# A minibinder against toxin YoeB

The target was toxin YoeB from Candidatus Uhrbacteria.

Target sequence: MPVTIWYAPEFKRDYKKLPDEVKEALKARGLLFQGHPFHPLLKTHKLAGALDGVFAFTVDFRHRVLFRFMGKDVVMLLRVGDHSVYRRR

Starting binder sequence: DKKKKRLTKQIKKAIKKMKNKKVKKALKKLLKALIEADENEEISAEEIEESYLRNTMDIFFMMLESDSDDEELAVFNGIMHLLNRLFRAIVSR

A model of the two together, with the target as the first chain:
Amino acid sequence: MPVTIWYAPEFKRDYKKLPDEVKEALKARGLLFQGHPFHPLLKTHKLAGALDGVFAFTVDFRHRVLFRFMGKDVVMLLRVGDHSVYRRR
Amino acid sequence: DKKKKRLTKQIKKAIKKMKNKKVKKALKKLLKALIEADENEEISAEEIEESYLRNTMDIFFMMLESDSDDEELAVFNGIMHLLNRLFRAIVSR
């Protein structure tokens, strides 16, 4: 069953800064994520330490989405970007 | 059933709170498509899901590209959750 995708205001701001080719990649990966959040191509994994409870999935070679589950059928997209996204700039 | 009718009413009411005309129109169209798919027993659950996933993702990116503020985002997030609940009720028939 597909998840409902919410996004935080910070995610929208991150998204607008992305190169167009990354935005296109996100659209394709977003569709896959919506239906299958743990699909192998996404490499979805739980983070630890300061980001405990946060997950990441892969957009392309350099870009990731950080997200959180908001119950069983809702996810909140938190951030998107390159490796700096893990530092919550 | 009673759950589907309640959800439909809630979604219609919530959509009225949207300010962005393009997003509002797209949400109304999606709701109408779900109701029509539920009434058509010849459409498979897989066909409904494929259309639903495509349409919701299109609207999601339409919202990301918009000038909508944080208050409108909260309204939008609520509508998307209600739409997902309606979709799940329809494909579980």

All complexes described here were modelled, and the binding outcomes were predicted from them rather than measured.

## Helix 3 and the neighboring face of helix 4

The first step, p.Met57Asn, replaced a methionine on binder helix 3 that lay against target Gly30, Leu31 and Gln34. Predicted binding increased, and the variant became the current lead. Asn57 still touched Leu31 and hydrogen-bonded to the target backbone at Lys27 and Leu31, suggesting that a short amide suited the accessible main chain of this helix.

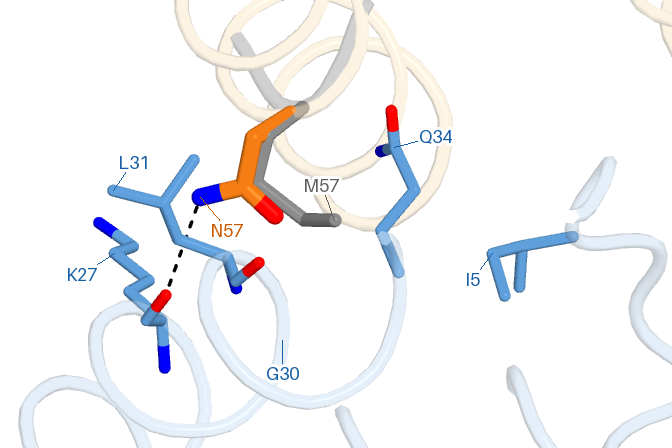
The p.Met57Asn site, with the old side chain in gray, the new one in orange, and target residues including Lys27, Gly30, Leu31 and Gln34 in blue. Throughout, dashed lines are the polar contacts of just the one model drawn; the discussion ignores those that don't recur across predictions.

Next, p.Asn57Glu exchanged that backbone-bonded amide for a longer, charged side chain. The complex was predicted to be less stable. Glu57 contacted target Gly30 and kept the bond to Leu31, but lost the one to Lys27. A carboxylate cannot donate hydrogen bonds and is costly to bury, which may explain the loss.

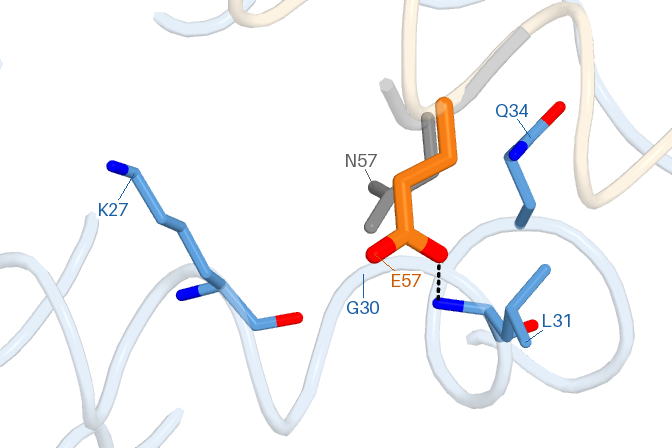
Binder p.Asn57Glu beside target Lys27, Gly30, Leu31 and Gln34.

The following step paired p.Phe61Asn with p.His81Arg. Phe61 had rested against target Tyr15, Leu26 and Lys27, and His81, on helix 4, against target Trp6 and Val74. This variant was expected to bind worse. Arg81 kept those neighbors and added a salt bridge to target Asp73, whereas Asn61 reached only Lys27. Lost aromatic packing seemed the likelier cause, though neither mutation was tested alone.

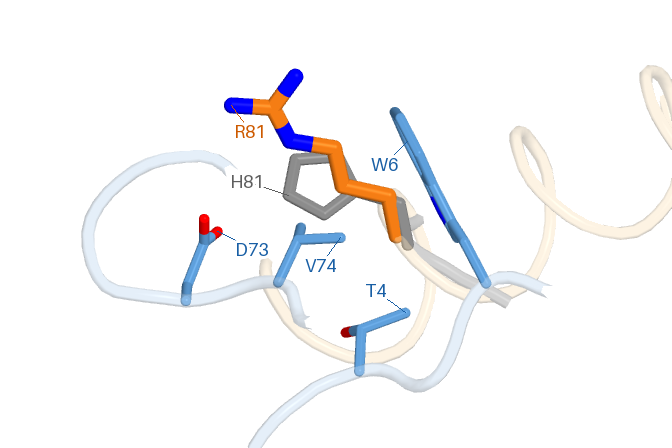
Binder p.His81Arg with target Thr4, Trp6, Asp73 and Val74.

With p.Asn57Leu, a nonpolar group of similar shape replaced the amide bonded to target Lys27 and Leu31. Relative to the current lead, this seemed to disfavor complex formation in the model. Leu57 lay against target Gly30, Leu31 and Gln34, much as methionine had, and that packing apparently did not repay the lost hydrogen bonds.

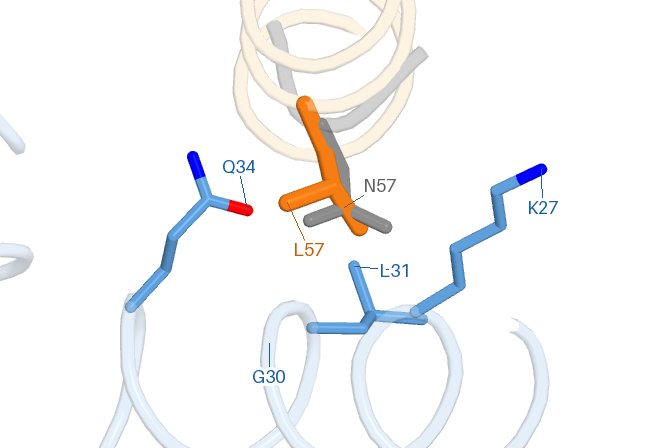
Binder p.Asn57Leu beside target Lys27, Gly30, Leu31 and Gln34.

## Around target Tyr15 and the target's N-terminus

The mutations p.Glu65Tyr and p.Asn84Gln came together. On helix 3, Glu65 had hydrogen-bonded to target Tyr15 and formed a salt bridge with Lys23; on helix 4, Asn84 had bonded to the backbone of target Pro2. Computed binding decreased. Gln84 kept its bond and added others to target Thr4, but Tyr65 lost its partners and only grazed target Lys16. Losing the glutamate's polar contacts plausibly did the harm, although the longer amide could also have contributed.

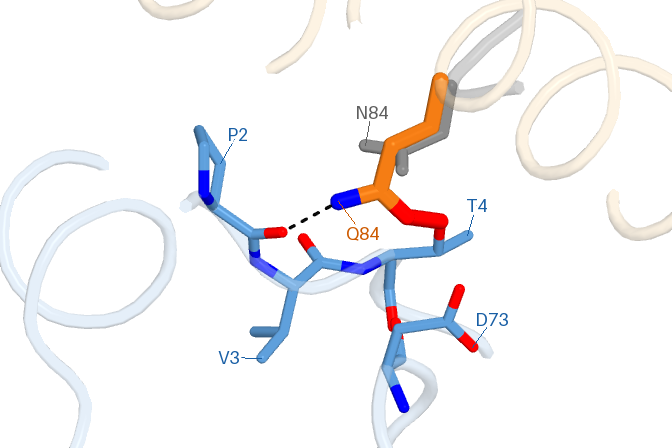
Binder p.Asn84Gln with target Pro2, Val3, Thr4 and Asp73.

Farther along helix 4, p.Arg88Tyr replaced an arginine that touched target Met1, bonded to the Pro2 backbone and paired with Asp73. The modelled complex was about equally stable, and the mutation was not kept. Tyr88 lay against Met1 and Pro2 and preserved the backbone bond, so the salt bridge appeared replaceable.

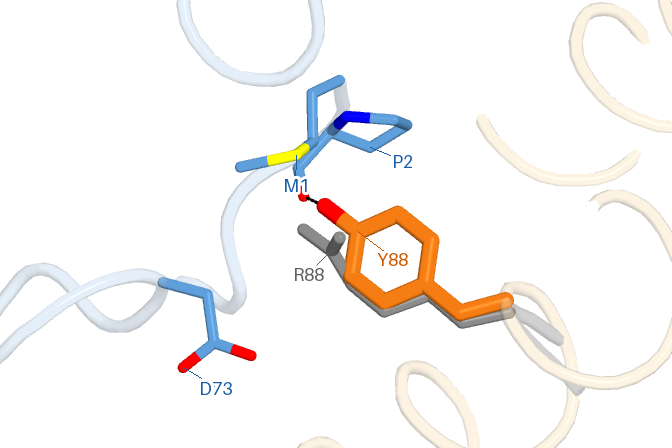
Binder p.Arg88Tyr with target Met1, Pro2 and Asp73.

Back on helix 3, p.Asn57Ile and p.Phe61Trp changed the amide bonded to target Lys27 and Leu31 and the ring lying against target Tyr15, Leu26 and Lys27. The variant was predicted to bind far worse. Ile57 touched target Gly30 and Leu31 without hydrogen bonds, and Trp61 kept the old ring's neighbors, while helix 4 lost contacts with target Met1 and Pro2. The larger indole may have shifted how the binder sat.

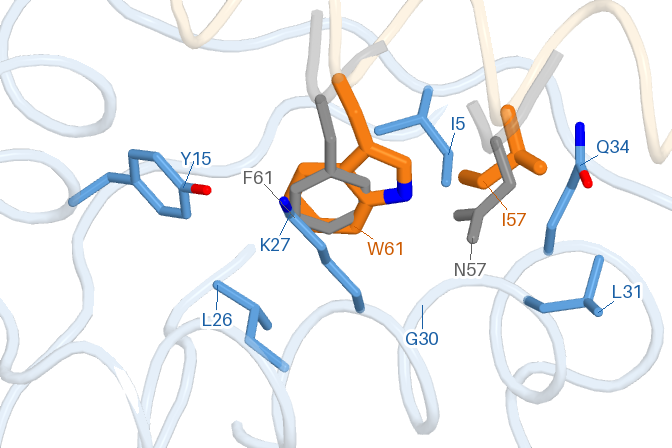
Binder p.Asn57Ile and p.Phe61Trp with target Tyr15, Leu26, Lys27, Gly30 and Leu31.

The same amide was again replaced by p.Asn57Ile, now alongside p.Thr8Val at a helix 1 position with no steady target contact. Against the current lead, the pair seemed to leave predicted complex formation unaffected. Val8 made no steady contact either, and Ile57 again met target Gly30 and Leu31. Unless Val8 compensated indirectly, the asparagine's bonds were dispensable, which pointed to Trp61, alone or with Ile57, for the previous large loss.

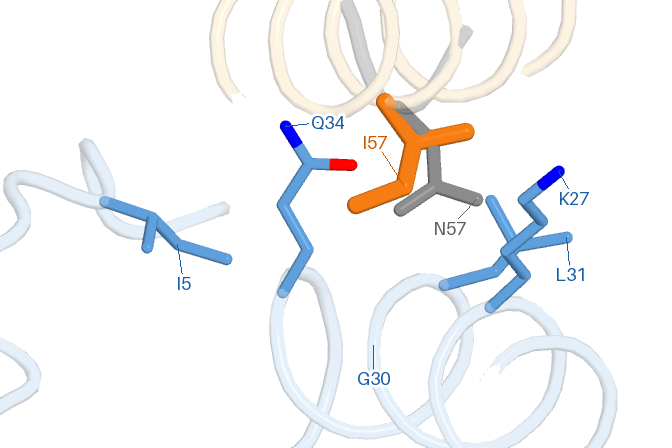
Binder p.Asn57Ile beside target Ile5, Lys27, Gly30, Leu31 and Gln34.

## The target's aromatic patch and its flanks

The pair p.Leu53Ala and p.Leu64Ala shortened two helix 3 leucines. Leu53 had touched target Pro2 and Gln34, while Leu64 had sat among target Tyr7, Phe11, Lys12 and Tyr15. Predicted binding fell. Ala53 only brushed the target, and Ala64, despite a backbone bond to Tyr7, no longer reached Phe11 or Lys12. Methyl groups probably left one or both sites underfilled.

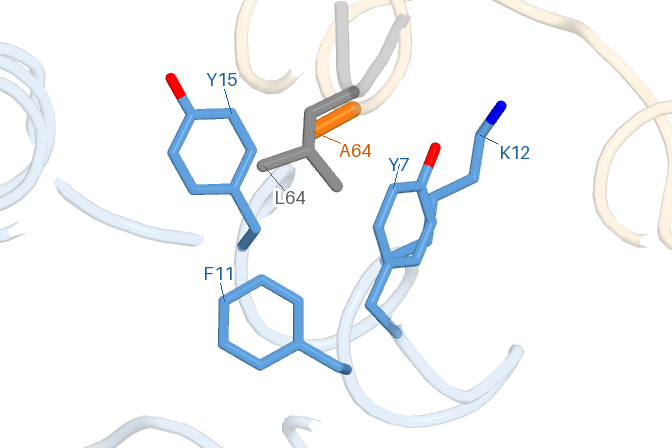
Binder p.Leu64Ala among target Tyr7, Phe11, Lys12 and Tyr15.

Then p.Glu65Tyr was combined with p.Phe87Trp, changing the glutamate that engaged target Tyr15 and Lys23 and a helix 4 ring resting on target Pro2. The computed complex was far less stable. Tyr65 again merely skimmed target Lys16. Trp87 stayed on Pro2, but binder Asn84 traded its Pro2 bond for one to target Thr4, and binder Val91 left target Met1. Disturbances at both ends of the interface may have added up.

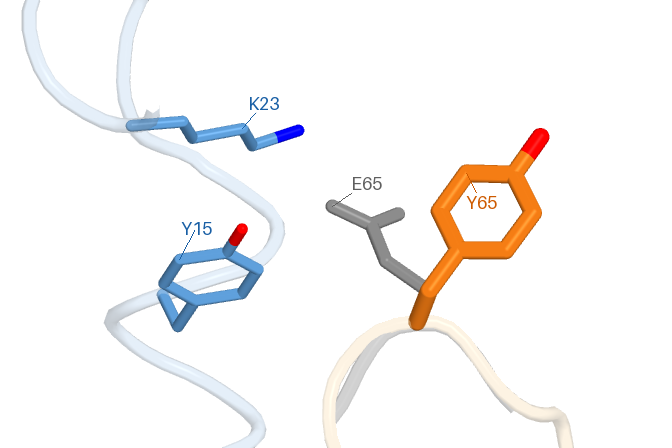
Binder p.Glu65Tyr with target Tyr15 and Lys23.

In the next step, p.Leu64Trp enlarged the leucine in the target's aromatic patch, and p.Asn77Phe replaced a helix 4 residue lying against target Trp6. The variant was expected to bind about as well as the current lead and was not retained. Trp64 reached target Leu26 and Leu77, and Phe77 kept the backbone bond with Trp6 while adding target Tyr7. Binder Phe60, however, lost target Tyr7 and Leu77, so packing seemed redistributed more than increased.

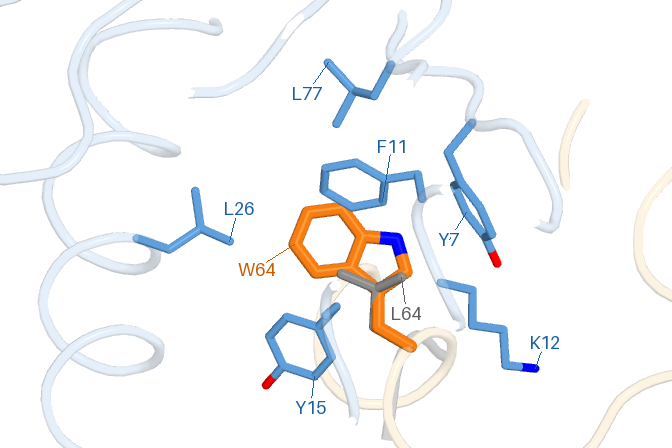
Binder p.Leu64Trp among target Tyr7, Phe11, Lys12, Tyr15, Leu26 and Leu77.

The mutations p.Leu53Met and p.His81Tyr altered the leucine touching target Pro2 and Gln34 and the histidine on target Trp6 and Val74. Relative to the current lead, they seemed to favor complex formation in the model, and both were carried forward with Asn57. Met53 added target Leu31 and a backbone bond with Gln34, while Tyr81 kept the histidine's partners. Nearby, binder Arg85 gained a salt bridge to target Asp73, and binder Tyr52 and Phe87 reached target Pro2 and Met1, respectively. A flexible chain and a broader ring may have improved the fit, but their contributions could not be separated.

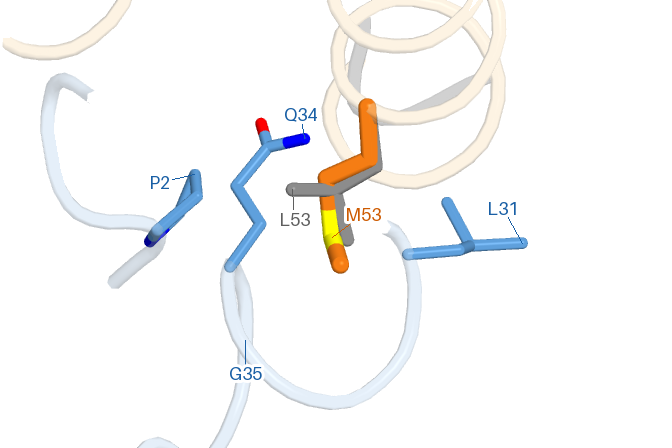
Binder p.Leu53Met with target Pro2, Leu31, Gln34 and Gly35.

## The edges of the interface

Early in helix 4, p.Leu73Phe and p.Phe76Val changed a leucine lying on target Tyr7 and Pro9 and a phenylalanine that just grazed Tyr7. Modelled binding decreased. Phe73 exchanged Pro9 for target Lys12, and Val76 had no steady contact. Uncovering the proline could have mattered, as could altered packing within the binder.

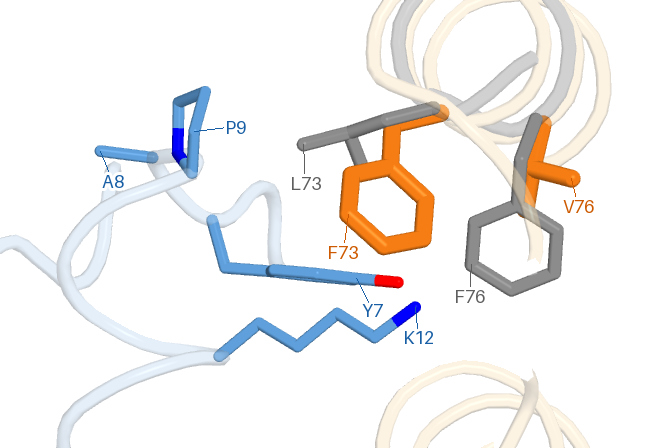
Binder p.Leu73Phe and p.Phe76Val with target Tyr7, Ala8, Pro9 and Lys12.

At the other edge, p.Glu49Ser and p.Phe87Trp replaced a helix 3 glutamate touching target Pro2 and the ring covering target Met1 and Pro2. The complex was predicted to be less stable. Trp87 kept its neighbors, but Ser49 lost steady contact, and binder Tyr52 and Val91 let go of Pro2 and Met1. The enclosure of the target's N-terminus had apparently loosened, through either mutation or both.

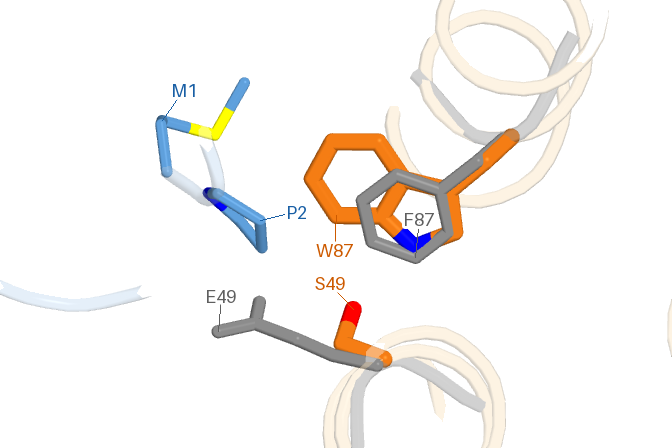
Binder p.Phe87Trp and p.Glu49Ser around target Met1 and Pro2.

## Contacts along helices 3 and 4

With p.Asn57Met, the starting residue replaced an asparagine that, in the current lead, touched target Leu31 but bonded only to the backbone of Lys27. The variant was expected to bind about the same, so Asn57 stayed. Met57 again lay against target Gly30, Leu31 and Gln34, while binder Met53 lost its bond with Gln34. Asparagine's earlier advantage therefore seemed to depend on its surroundings.

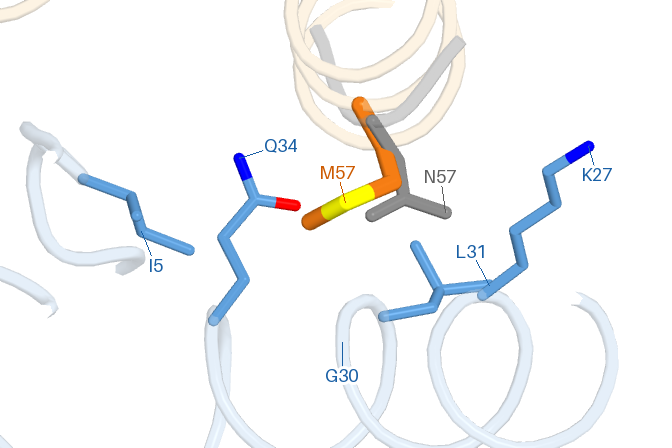
Binder p.Asn57Met beside target Ile5, Lys27, Gly30, Leu31 and Gln34.

On helix 4, p.Asn84Val replaced the amide that bonded to the backbone of target Pro2 and touched Thr4. Compared with the current lead, it was predicted to disfavor complex formation strongly. Val84 scarcely reached either residue, and the salt bridge between binder Arg85 and target Asp73 disappeared. Valine's side chain cannot hydrogen-bond, and its branching suits helices poorly, so it probably left the target backbone unsatisfied and perhaps disturbed the local geometry.

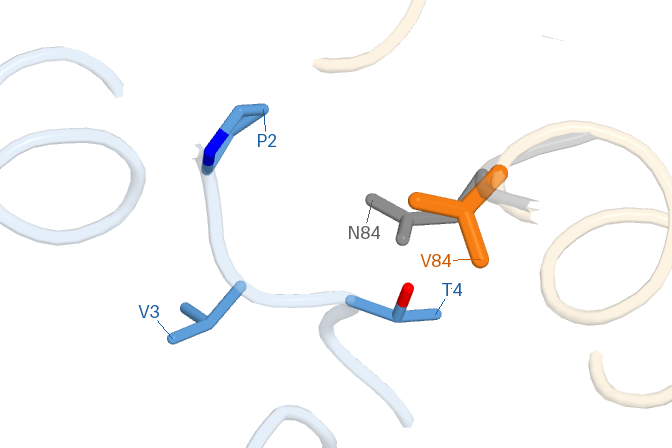
Binder p.Asn84Val with target Pro2, Val3 and Thr4.

The mutation p.Met53Val shortened the side chain lying against target Pro2, Leu31 and Gln34. Computed binding was essentially unchanged, and Met53 was kept. Val53 preserved those contacts and the backbone bond with Gln34, suggesting that this site did not require methionine's length.

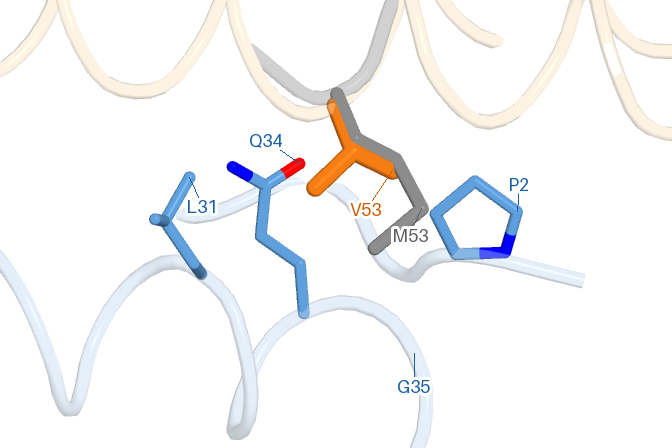
Binder p.Met53Val with target Pro2, Leu31, Gln34 and Gly35.

With p.Phe61His, a smaller, polar ring replaced the one against target Tyr15, Leu26 and Lys27. The modelled complex was about equally stable, and Phe61 stayed. His61 lost Leu26 but hydrogen-bonded to Tyr15, a bond that binder Glu65 gave up, and binder Asp58 gained a salt bridge to Lys27. New polar contacts plausibly offset the reduced packing.

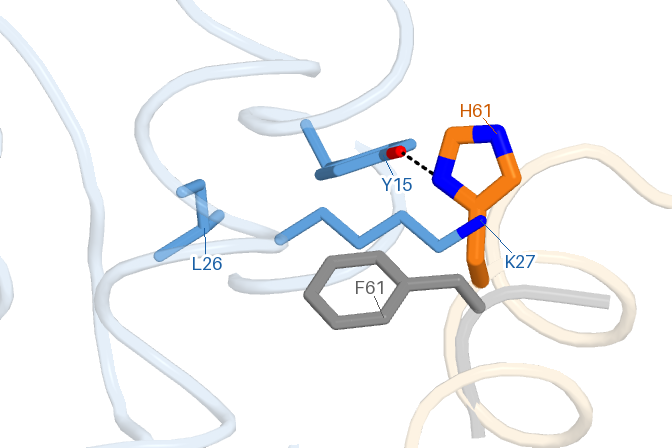
Binder p.Phe61His with target Tyr15, Leu26 and Lys27.

## The interface as a whole

The best design carried p.Leu53Met, p.Asn57 from the first step's p.Met57Asn, and p.His81Tyr. It was predicted to bind far better than the start, with a confidently modelled interface.

Final binder sequence: DKKKKRLTKQIKKAIKKMKNKKVKKALKKLLKALIEADENEEISAEEIEESYMRNTNDIFFMMLESDSDDEELAVFNGIMYLLNRLFRAIVSR

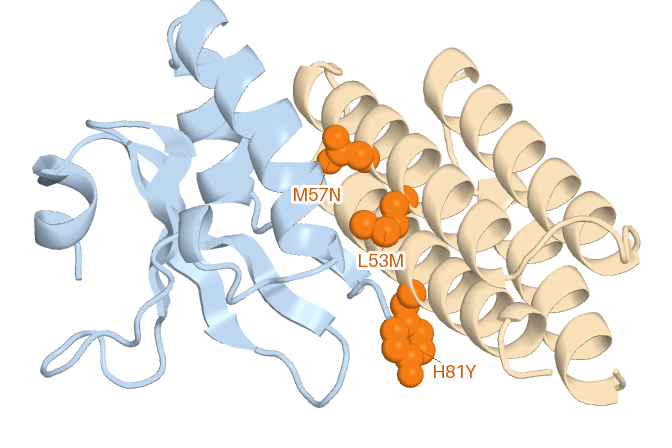
The final complex, with the target in pale blue, the binder in pale orange and the side chains that differ from the start as orange spheres.

On binder helix 3, the predictions favored a mostly hydrophobic face, with Phe60 and Leu64 covering the patch around target Tyr7. Methionine or valine served at binder position 53, and tryptophan was tolerated at 64 alongside Phe77, but alanines at both 53 and 64 were disfavored. Position 61 suited a medium-sized ring, phenylalanine or histidine, whereas variants containing asparagine or tryptophan there fared worse. At 57, asparagine was never bettered, though isoleucine and methionine matched it in some settings; glutamate and leucine fell short. Glu65 was best left paired with target Lys23, since both variants with tyrosine there lost ground.

On binder helix 4, the clearest preference was for a hydrogen-bonding amide over valine at 84, facing the backbone of target Pro2. The favored design also placed Tyr81 against target Trp6 and Val74, and Leu73 over target Tyr7 and Pro9. Binder position 88 accepted arginine or tyrosine, either of which could cover target Met1 and bond to the Pro2 backbone. At 87, phenylalanine looked safer than tryptophan, although that evidence came only from paired mutations. Overall, the predictions favored filling the target's nonpolar patches without excess bulk while keeping polar partners for its N-terminal backbone.